Target, an ABM domain-containing protein: MSFIAETPEPPYYVVTFTEIFKPGLDPTKYRALGTEIAKLAQKSPGYLGMESVSNDKGEGITLSYWTDRISIVNWKKNSEHLLAQKAGRNEFYSNYTTRVAKVEKSYTLESSTFKD

Starting binder, an 80-residue minibinder: SEAERALERANRLFDSFYEAYFEGSKRGEYSALIARAEQAIADLQEIRDGVDDAEVGELVGSRIRTLKFRKRQLEKARAQ

The two are predicted to dock like this:
Amino acid sequence: MSFIAETPEPPYYVVTFTEIFKPGLDPTKYRALGTEIAKLAQKSPGYLGMESVSNDKGEGITLSYWTDRISIVNWKKNSEHLLAQKAGRNEFYSNYTTRVAKVEKSYTLESSTFKD
Amino acid sequence: SEAERALERANRLFDSFYEAYFEGSKRGEYSALIARAEQAIADLQEIRDGVDDAEVGELVGSRIRTLKFRKRQLEKARAQ
């Protein structure tokens, strides 16, 4: 599976999740959490794709792509419920910010080159 | 209301497709999923054509676009 998510033509929505993990958190635990969250997202109605990176300083960014705001609201409820079952977000994160935006345009390397 | 009933029907169609999509794709059931996507798209288009509510119409339109995208992905996977 490619790191870059394949998405339809806009418009659609992106949810950004910029996170800082607690110092000393076992990397295997937050990778396992990330795997569980990704599995839940993939089967959620309206899910279009996901891209995620993290570094060795405990900093991460996850982008997920969604059909509409209803899909995002439902996803937020389900992911918050999962985190609560897994001992809550307070055990994993020092801080985080979530942003919701509408994607109006997208370009690929191929579509942005000098042929059109 | 009529708009609420249309939205409920659209939600059921969309959710039903997604429930089948994830597991069916893993099992390689591409032709069945494509047929399922085609039927769901047609049903959503009918709902969109019959609703006057602008917000519901836009929502249904977005879901039609998503299902067309998923159908194209299934067609590509089947061709591999």
């Amino acid at each position: 599976m490619s790191f870059i998510a394949e998405t339809p033509e806009p418009p659609y929505y992106v949810v950004t999740f910029t996170e800082i993990f607690k110092p000393g958190l076992d990397p295997t635990k937050y990778r396992a959490l990330g795997t569980e969250i990704a599995k839940l997202a993939q089967k959620s109605p309206g899910y279009l794709g996901m891209e995620s990176v993290s570094n060795d300083k405990g900093e991460g960014i996850t982008l997920s792509y969604w059909t509409d705001r209803i899909s995002i609201v439902n996803w937020k409820k389900n992911s918050e419920h999962l985190l609560a079952q897994k001992a809550g977000r307070n055990e994993f994160y020092s801080n985080y910010t979530t942003r919701v935006a509408k994607v109006e345009k997208s370009y690929t390397l191929e579509s942005s080159t000098f042929k059109d | 209301s009529e708009a609420e009933r249309a939205l409920e029907r659209a939600n059921r169609l969309f959710d039903s497709f997604y429930e089948a999509y994830f597991e069916g794709s893993k099992r390689g059931e591409y032709s069945a999923l494509i047929a399922r996507a085609e039927q769901a798209i047609a049903d959503l288009q009918e709902i969109r054509d019959g609703v006057d509510d602008a917000e519901v119409g836009e929502l249904v339109g977005s879901r039609i676009r998503t299902l067309k995208f998923r159908k194209r992905q299934l067609e590509k996977a089947r061709a591999q």

The site on the target comprised loop residues Glu6 to Pro8, Pro11, Ser44 to Tyr47, Thr67 and Asp68, the strand residue Leu48, and the helical residues Gln42, Lys43, Ile70 and Ser71. The binder faced it with helices 1 and 3. All structures and binding outcomes here were computed, and none was measured. Each mutant was compared with the reference, the best design up to that point.

## Mutant 1: position 15

Changing binder aspartate 15 to leucine appeared to impair predicted binding severely. Asp15, in helix 1, had rested against target Pro45. Leucine might seem a natural partner for a proline ring, but the mutant could not be placed reliably on the target, so no new contacts explained the loss.

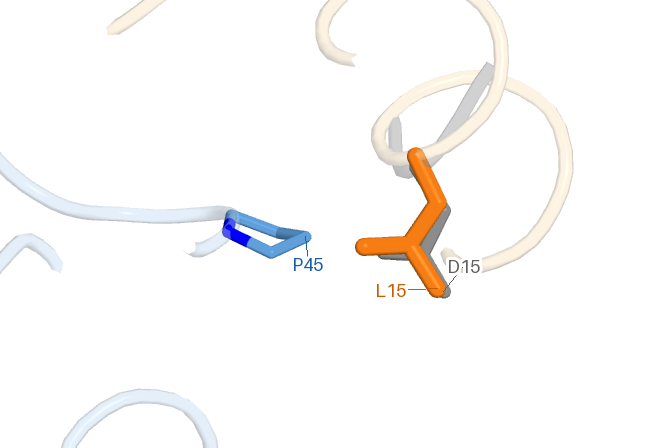
Aspartate 15 to leucine near target Pro45, overlaid on the earlier pose, with the old side chain gray, the new one orange and target residues blue, as in all close-ups. Here and below, any dashes link polar atoms that lie close in one sampled model; a bond that most other predictions lack is treated as absent in the text.

## Mutant 2: position 59

With binder leucine 59 changed to phenylalanine, predicted binding went down. Leu59, in helix 3, had lain against target Asp68 and Ile70. The ring kept only Ile70, and binder Tyr18 lost its packing with target Tyr47. A rigid aromatic group probably fitted this spot less well than a smaller, branched one.

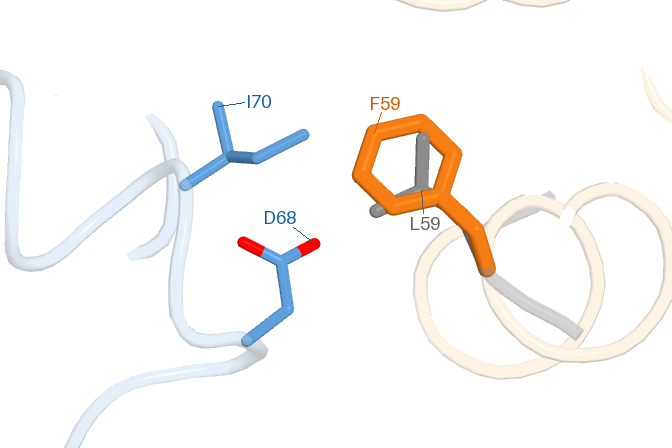
Leucine 59 to phenylalanine, with target Asp68 and Ile70.

## Mutant 3: position 59

Substituting binder leucine 59 to tyrosine gave a mutant predicted to be far looser than the reference. This ring also touched target Ile70 but not Asp68, and binder Thr66 stopped packing against target Thr67. The added hydroxyl made no hydrogen bond to the target and may have worsened an awkward fit.

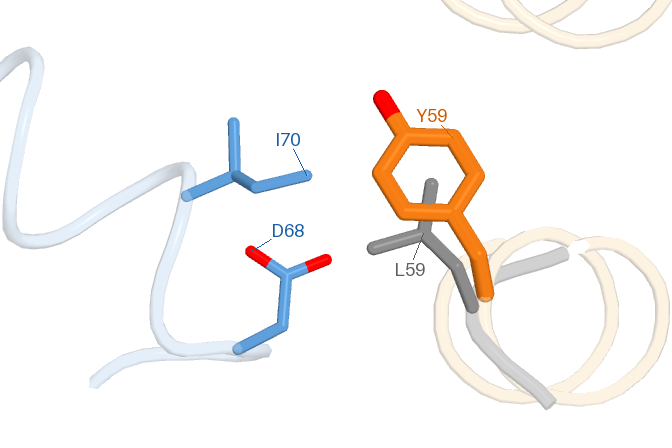
Leucine 59 to tyrosine, with target Asp68 and Ile70.

## Mutant 4: position 18

Changing binder tyrosine 18 to leucine appeared to weaken modelled binding. From helix 1, Tyr18 had spread across target Ser44 to Tyr47 and hydrogen-bonded to the Tyr47 backbone. Leucine, shorter and without a hydroxyl, reached only target Lys43. The binder shifted, and new hydrogen bonds from its Ser62 to target Asp68 and Ser71 evidently did not compensate.

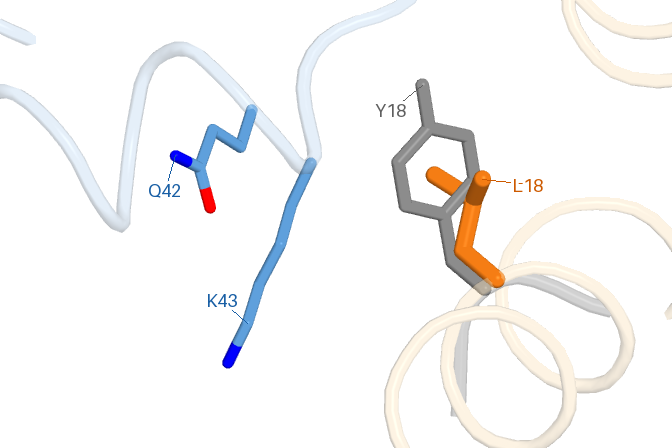
Tyrosine 18 to leucine, with target Gln42 and Lys43 and the old binder overlaid on the new pose.

## Mutant 5: position 65

For binder arginine 65 to lysine, predicted binding fell steeply. Arg65, in helix 3, had leaned on target Pro11, whereas lysine only grazed target Asp68. The pose moved, and helix 1 gave up some contacts along target Ser44 to Gly46 while forming others nearby. Since the charge was conserved, arginine's reach and flat guanidinium group probably mattered.

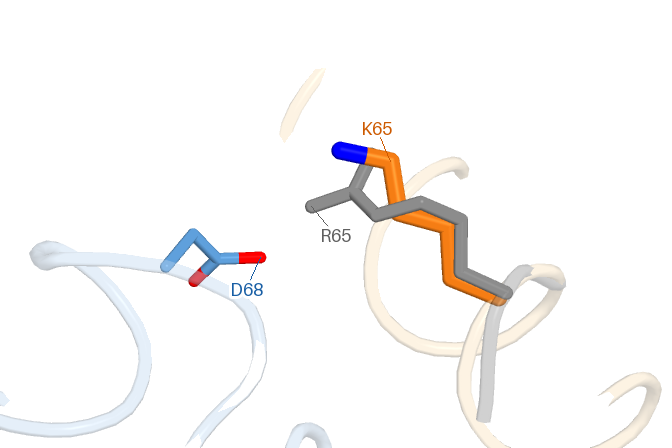
Arginine 65 to lysine, with target Asp68 and the old binder overlaid on the new pose.

## Mutant 6: position 66

The substitution of binder threonine 66 to histidine left the complex much looser in prediction. Thr66, in helix 3, had packed against target Leu48 and Thr67 and hydrogen-bonded to the latter. Histidine kept all this and added target Gly46, but binder Asp15 lost target Pro45, and binder Tyr18 lost its packing on Gly46 and Tyr47. The larger ring seemed to crowd helix 1 away from that loop.

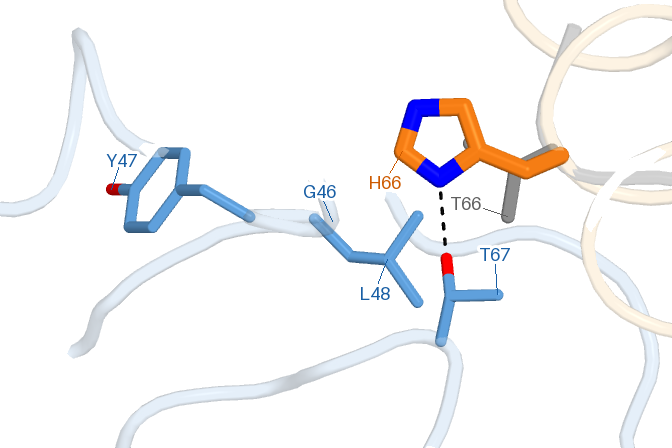
Threonine 66 to histidine, with target Gly46, Tyr47, Leu48 and Thr67.

## Mutant 7: position 69

Changing binder phenylalanine 69 to isoleucine appeared to damage predicted binding badly. The ring, in helix 3, had covered target Glu6, Thr7, Pro8 and Leu48. With isoleucine, no dependable pose emerged. A short, branched side chain presumably could not span this patch between loop and strand.

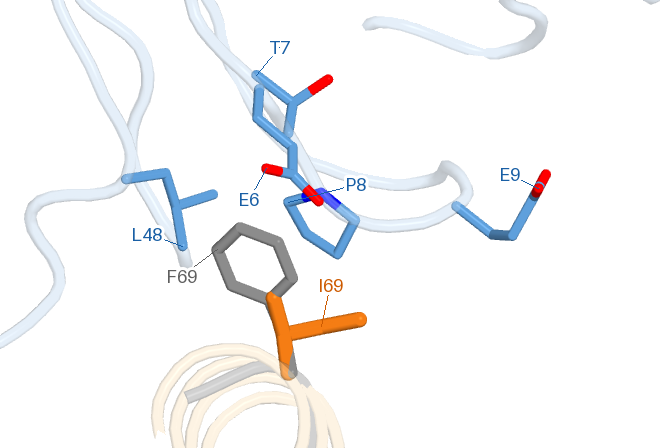
Phenylalanine 69 to isoleucine, overlaid on the earlier pose, with target Glu6, Thr7, Pro8, Glu9 and Leu48.

## Mutant 8: position 69

With binder phenylalanine 69 changed to methionine, computed binding dropped sharply. Again the binder's position was uncertain. Methionine is long and hydrophobic but lacks a flat face, which suggested that the patch around target Pro8 and Leu48 favored an aromatic ring in particular.

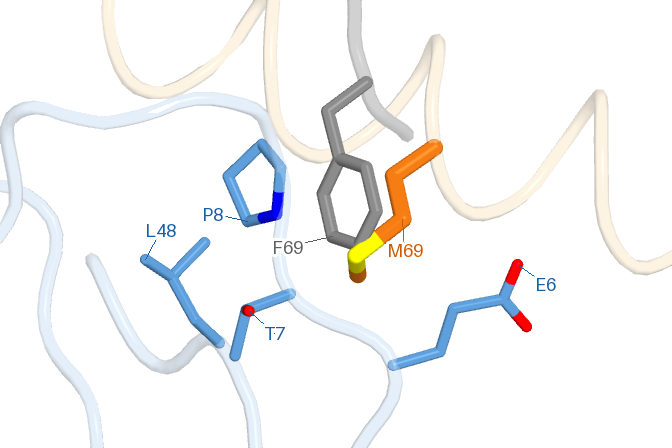
Phenylalanine 69 to methionine, with target Glu6, Thr7, Pro8 and Leu48.

## Mutant 9: position 76

Substituting binder lysine 76 to arginine gave a mutant predicted to be tighter than the reference. Both side chains formed a salt bridge from helix 3 to target Glu6. Binder Gln73 now also hydrogen-bonded to Glu6, and binder Leu7 met target Ile70, although binder Tyr18 lost its packing with target Tyr47. A guanidinium group can engage both oxygens of a carboxylate, which may have steadied Glu6. This mutant became the reference.

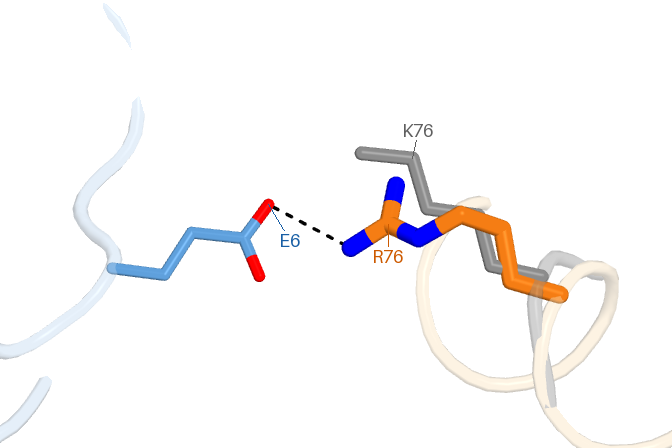
Lysine 76 to arginine, with target Glu6.

## Mutant 10: position 59

Changing binder leucine 59 to glutamate appeared to reduce predicted binding greatly. Unlike leucine, glutamate held neither target Asp68 nor Ile70. Binder Leu7 also lost Ile70, and binder Phe14 lost target Thr67. A negative charge was probably ill suited to a place between an aspartate and a hydrophobic side chain.

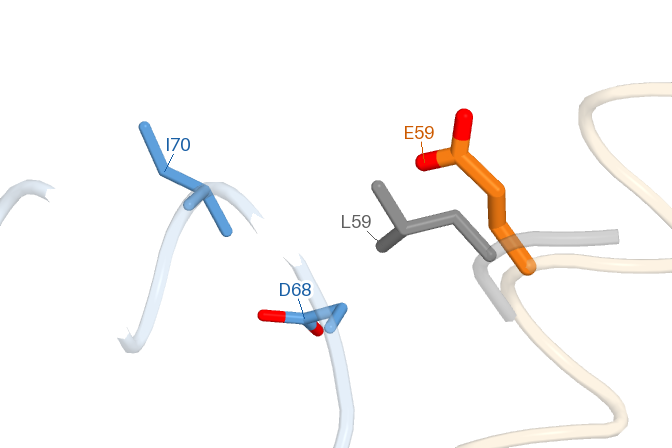
Leucine 59 to glutamate, with target Asp68 and Ile70.

## Mutant 11: position 69

For binder phenylalanine 69 to isoleucine, now alongside Arg76, predicted binding declined steeply. As before, removing the ring from target Glu6 to Pro8 and Leu48 left no trustworthy pose. The arginine at nearby Glu6 did not make up for it.

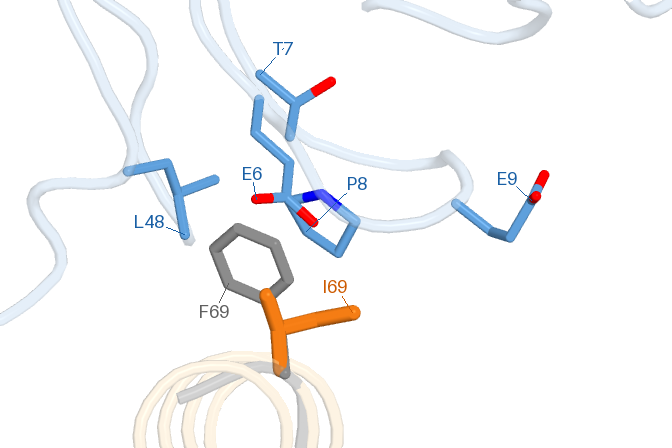
Phenylalanine 69 to isoleucine in the Arg76 binder, overlaid on the earlier pose, with target Glu6, Thr7, Pro8, Glu9 and Leu48.

## Mutant 12: position 21

The substitution of binder tyrosine 21 to methionine made the modelled complex tighter than the reference. Neither side chain at this helix 1 position touched the target consistently, but binder Tyr18, one turn away, regained its packing with target Tyr47. The flexible methionine may have let Tyr18 settle, though the contacts did not establish the cause. This mutant, carrying Met21 and Arg76, became the reference.

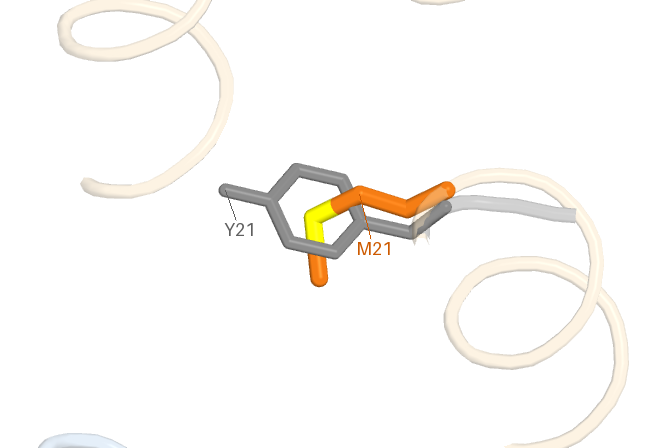
Tyrosine 21 to methionine, with no target residue close enough to be drawn.

## Mutant 13: position 63

Changing binder arginine 63 to tyrosine appeared to impair computed binding heavily. Arg63, in helix 3, had formed a salt bridge with target Asp68. The neutral tyrosine lay against target Pro45 instead, with the binder in a different pose. The charge pair had probably helped to fix its orientation.

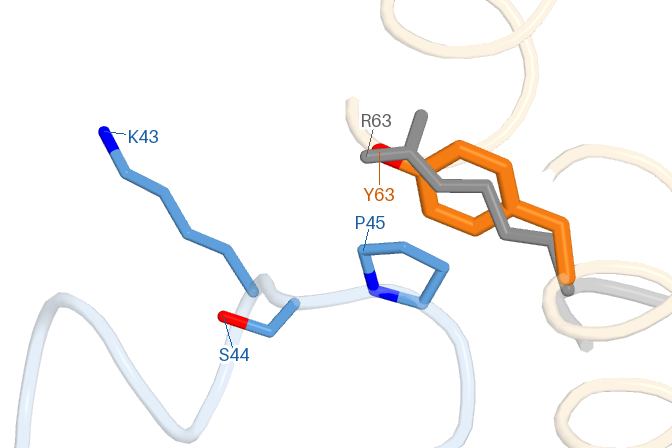
Arginine 63 to tyrosine, with target Lys43, Ser44 and Pro45 and the old binder overlaid on the new pose.

## Mutant 14: position 18

With binder tyrosine 18 changed to isoleucine, predicted binding went far down. Like leucine, isoleucine touched only target Lys43 and could not supply the hydrogen bond to the Tyr47 backbone. The binder shifted and its Ser62 again bonded to target Asp68 and Ser71, while its Leu7 lost target Ile70 and its Phe14 traded target Gly46 and Thr67 for Ser44.

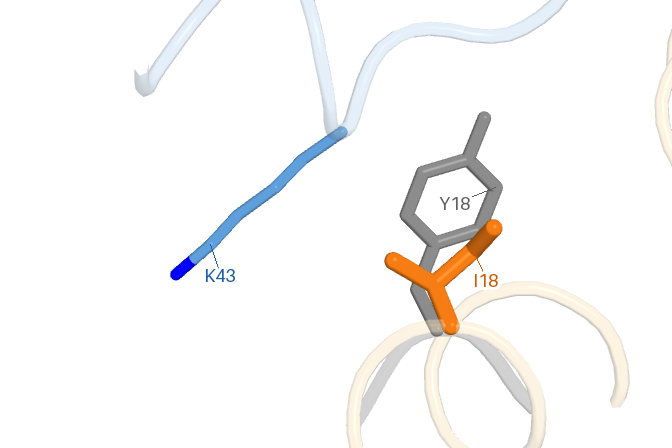
Tyrosine 18 to isoleucine, with target Lys43 and the old binder overlaid on the new pose.

## Mutant 15: position 66

Substituting binder threonine 66 to leucine gave a mutant expected to be much looser than the reference. No convincing pose was found. Leucine lacks a hydroxyl to offer target Thr67, but histidine had kept that hydrogen bond and still fared poorly. Excess bulk beside target Leu48 and Thr67 was therefore the likelier shared cause.

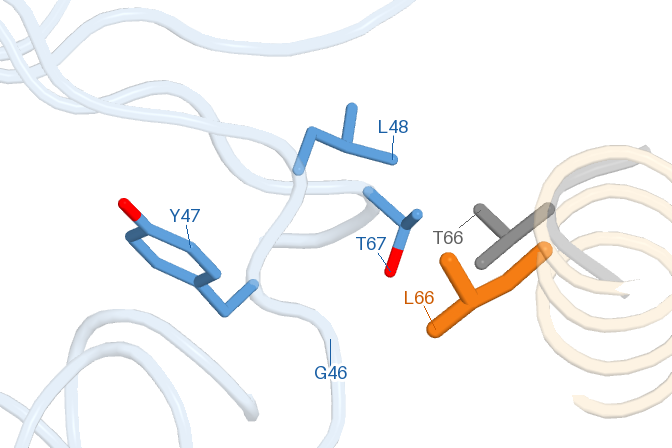
Threonine 66 to leucine, with target Gly46, Tyr47, Leu48 and Thr67.

## Mutant 16: position 18

Changing binder tyrosine 18 to aspartate appeared to weaken predicted binding drastically. The binder adopted another pose, where Asp18 packed against and hydrogen-bonded to target Tyr13 and formed a salt bridge with target Arg69. These contacts apparently could not replace tyrosine's hold on the Ser44 to Tyr47 loop, which all three replacements had given up.

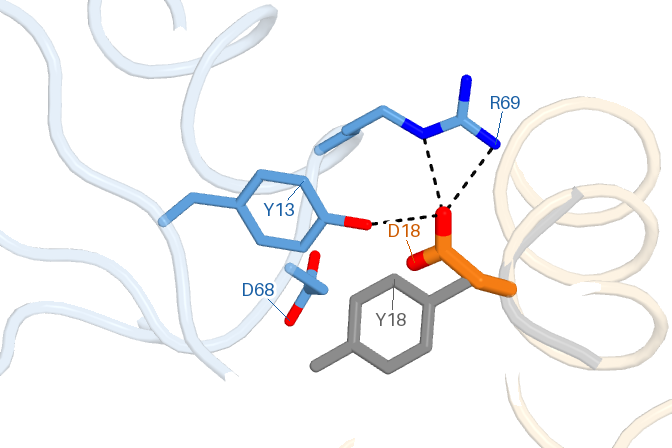
Tyrosine 18 to aspartate, with target Tyr13, Asp68 and Arg69 and the old binder overlaid on the new pose.

## The final design

The best design combined lysine 76 to arginine with tyrosine 21 to methionine. It was predicted to bind far better than the starting binder, with a confidently modelled interface.

Final binder: SEAERALERANRLFDSFYEAMFEGSKRGEYSALIARAEQAIADLQEIRDGVDDAEVGELVGSRIRTLKFRKRQLERARAQ

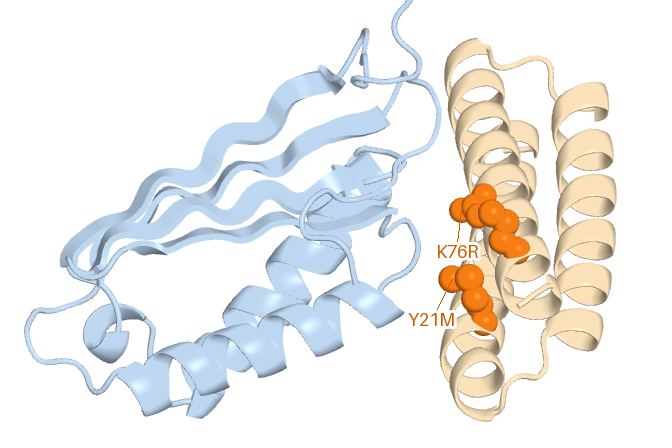
The whole final complex, with the target pale blue, the binder pale orange and the side chains that differ from the start as orange spheres.

## What the predictions favored

On binder helix 1, the predictions favored Tyr18, whose ring covered the target's Ser44 to Tyr47 loop and whose hydroxyl could bond to its backbone. Asp15 was preferred to leucine beside target Pro45, and methionine to tyrosine at position 21, off the contact surface. Binder Leu7, Phe14, Phe22, Arg70 and Gln73 also touched the target but were never varied.

On binder helix 3, the predictions favored an aromatic Phe69 over target Pro8 and Leu48, a small polar Thr66 at target Thr67, and an aliphatic Leu59 against target Asp68 and Ile70. Arginine was preferred at 63 for target Asp68, at 65 for target Pro11 and at 76 for target Glu6.

The changes to avoid, by these predictions, were removing the binder's rings at 18 or 69, enlarging 66, putting a ring or negative charge at 59, and replacing the arginines at 63 or 65, even with lysine in the latter case.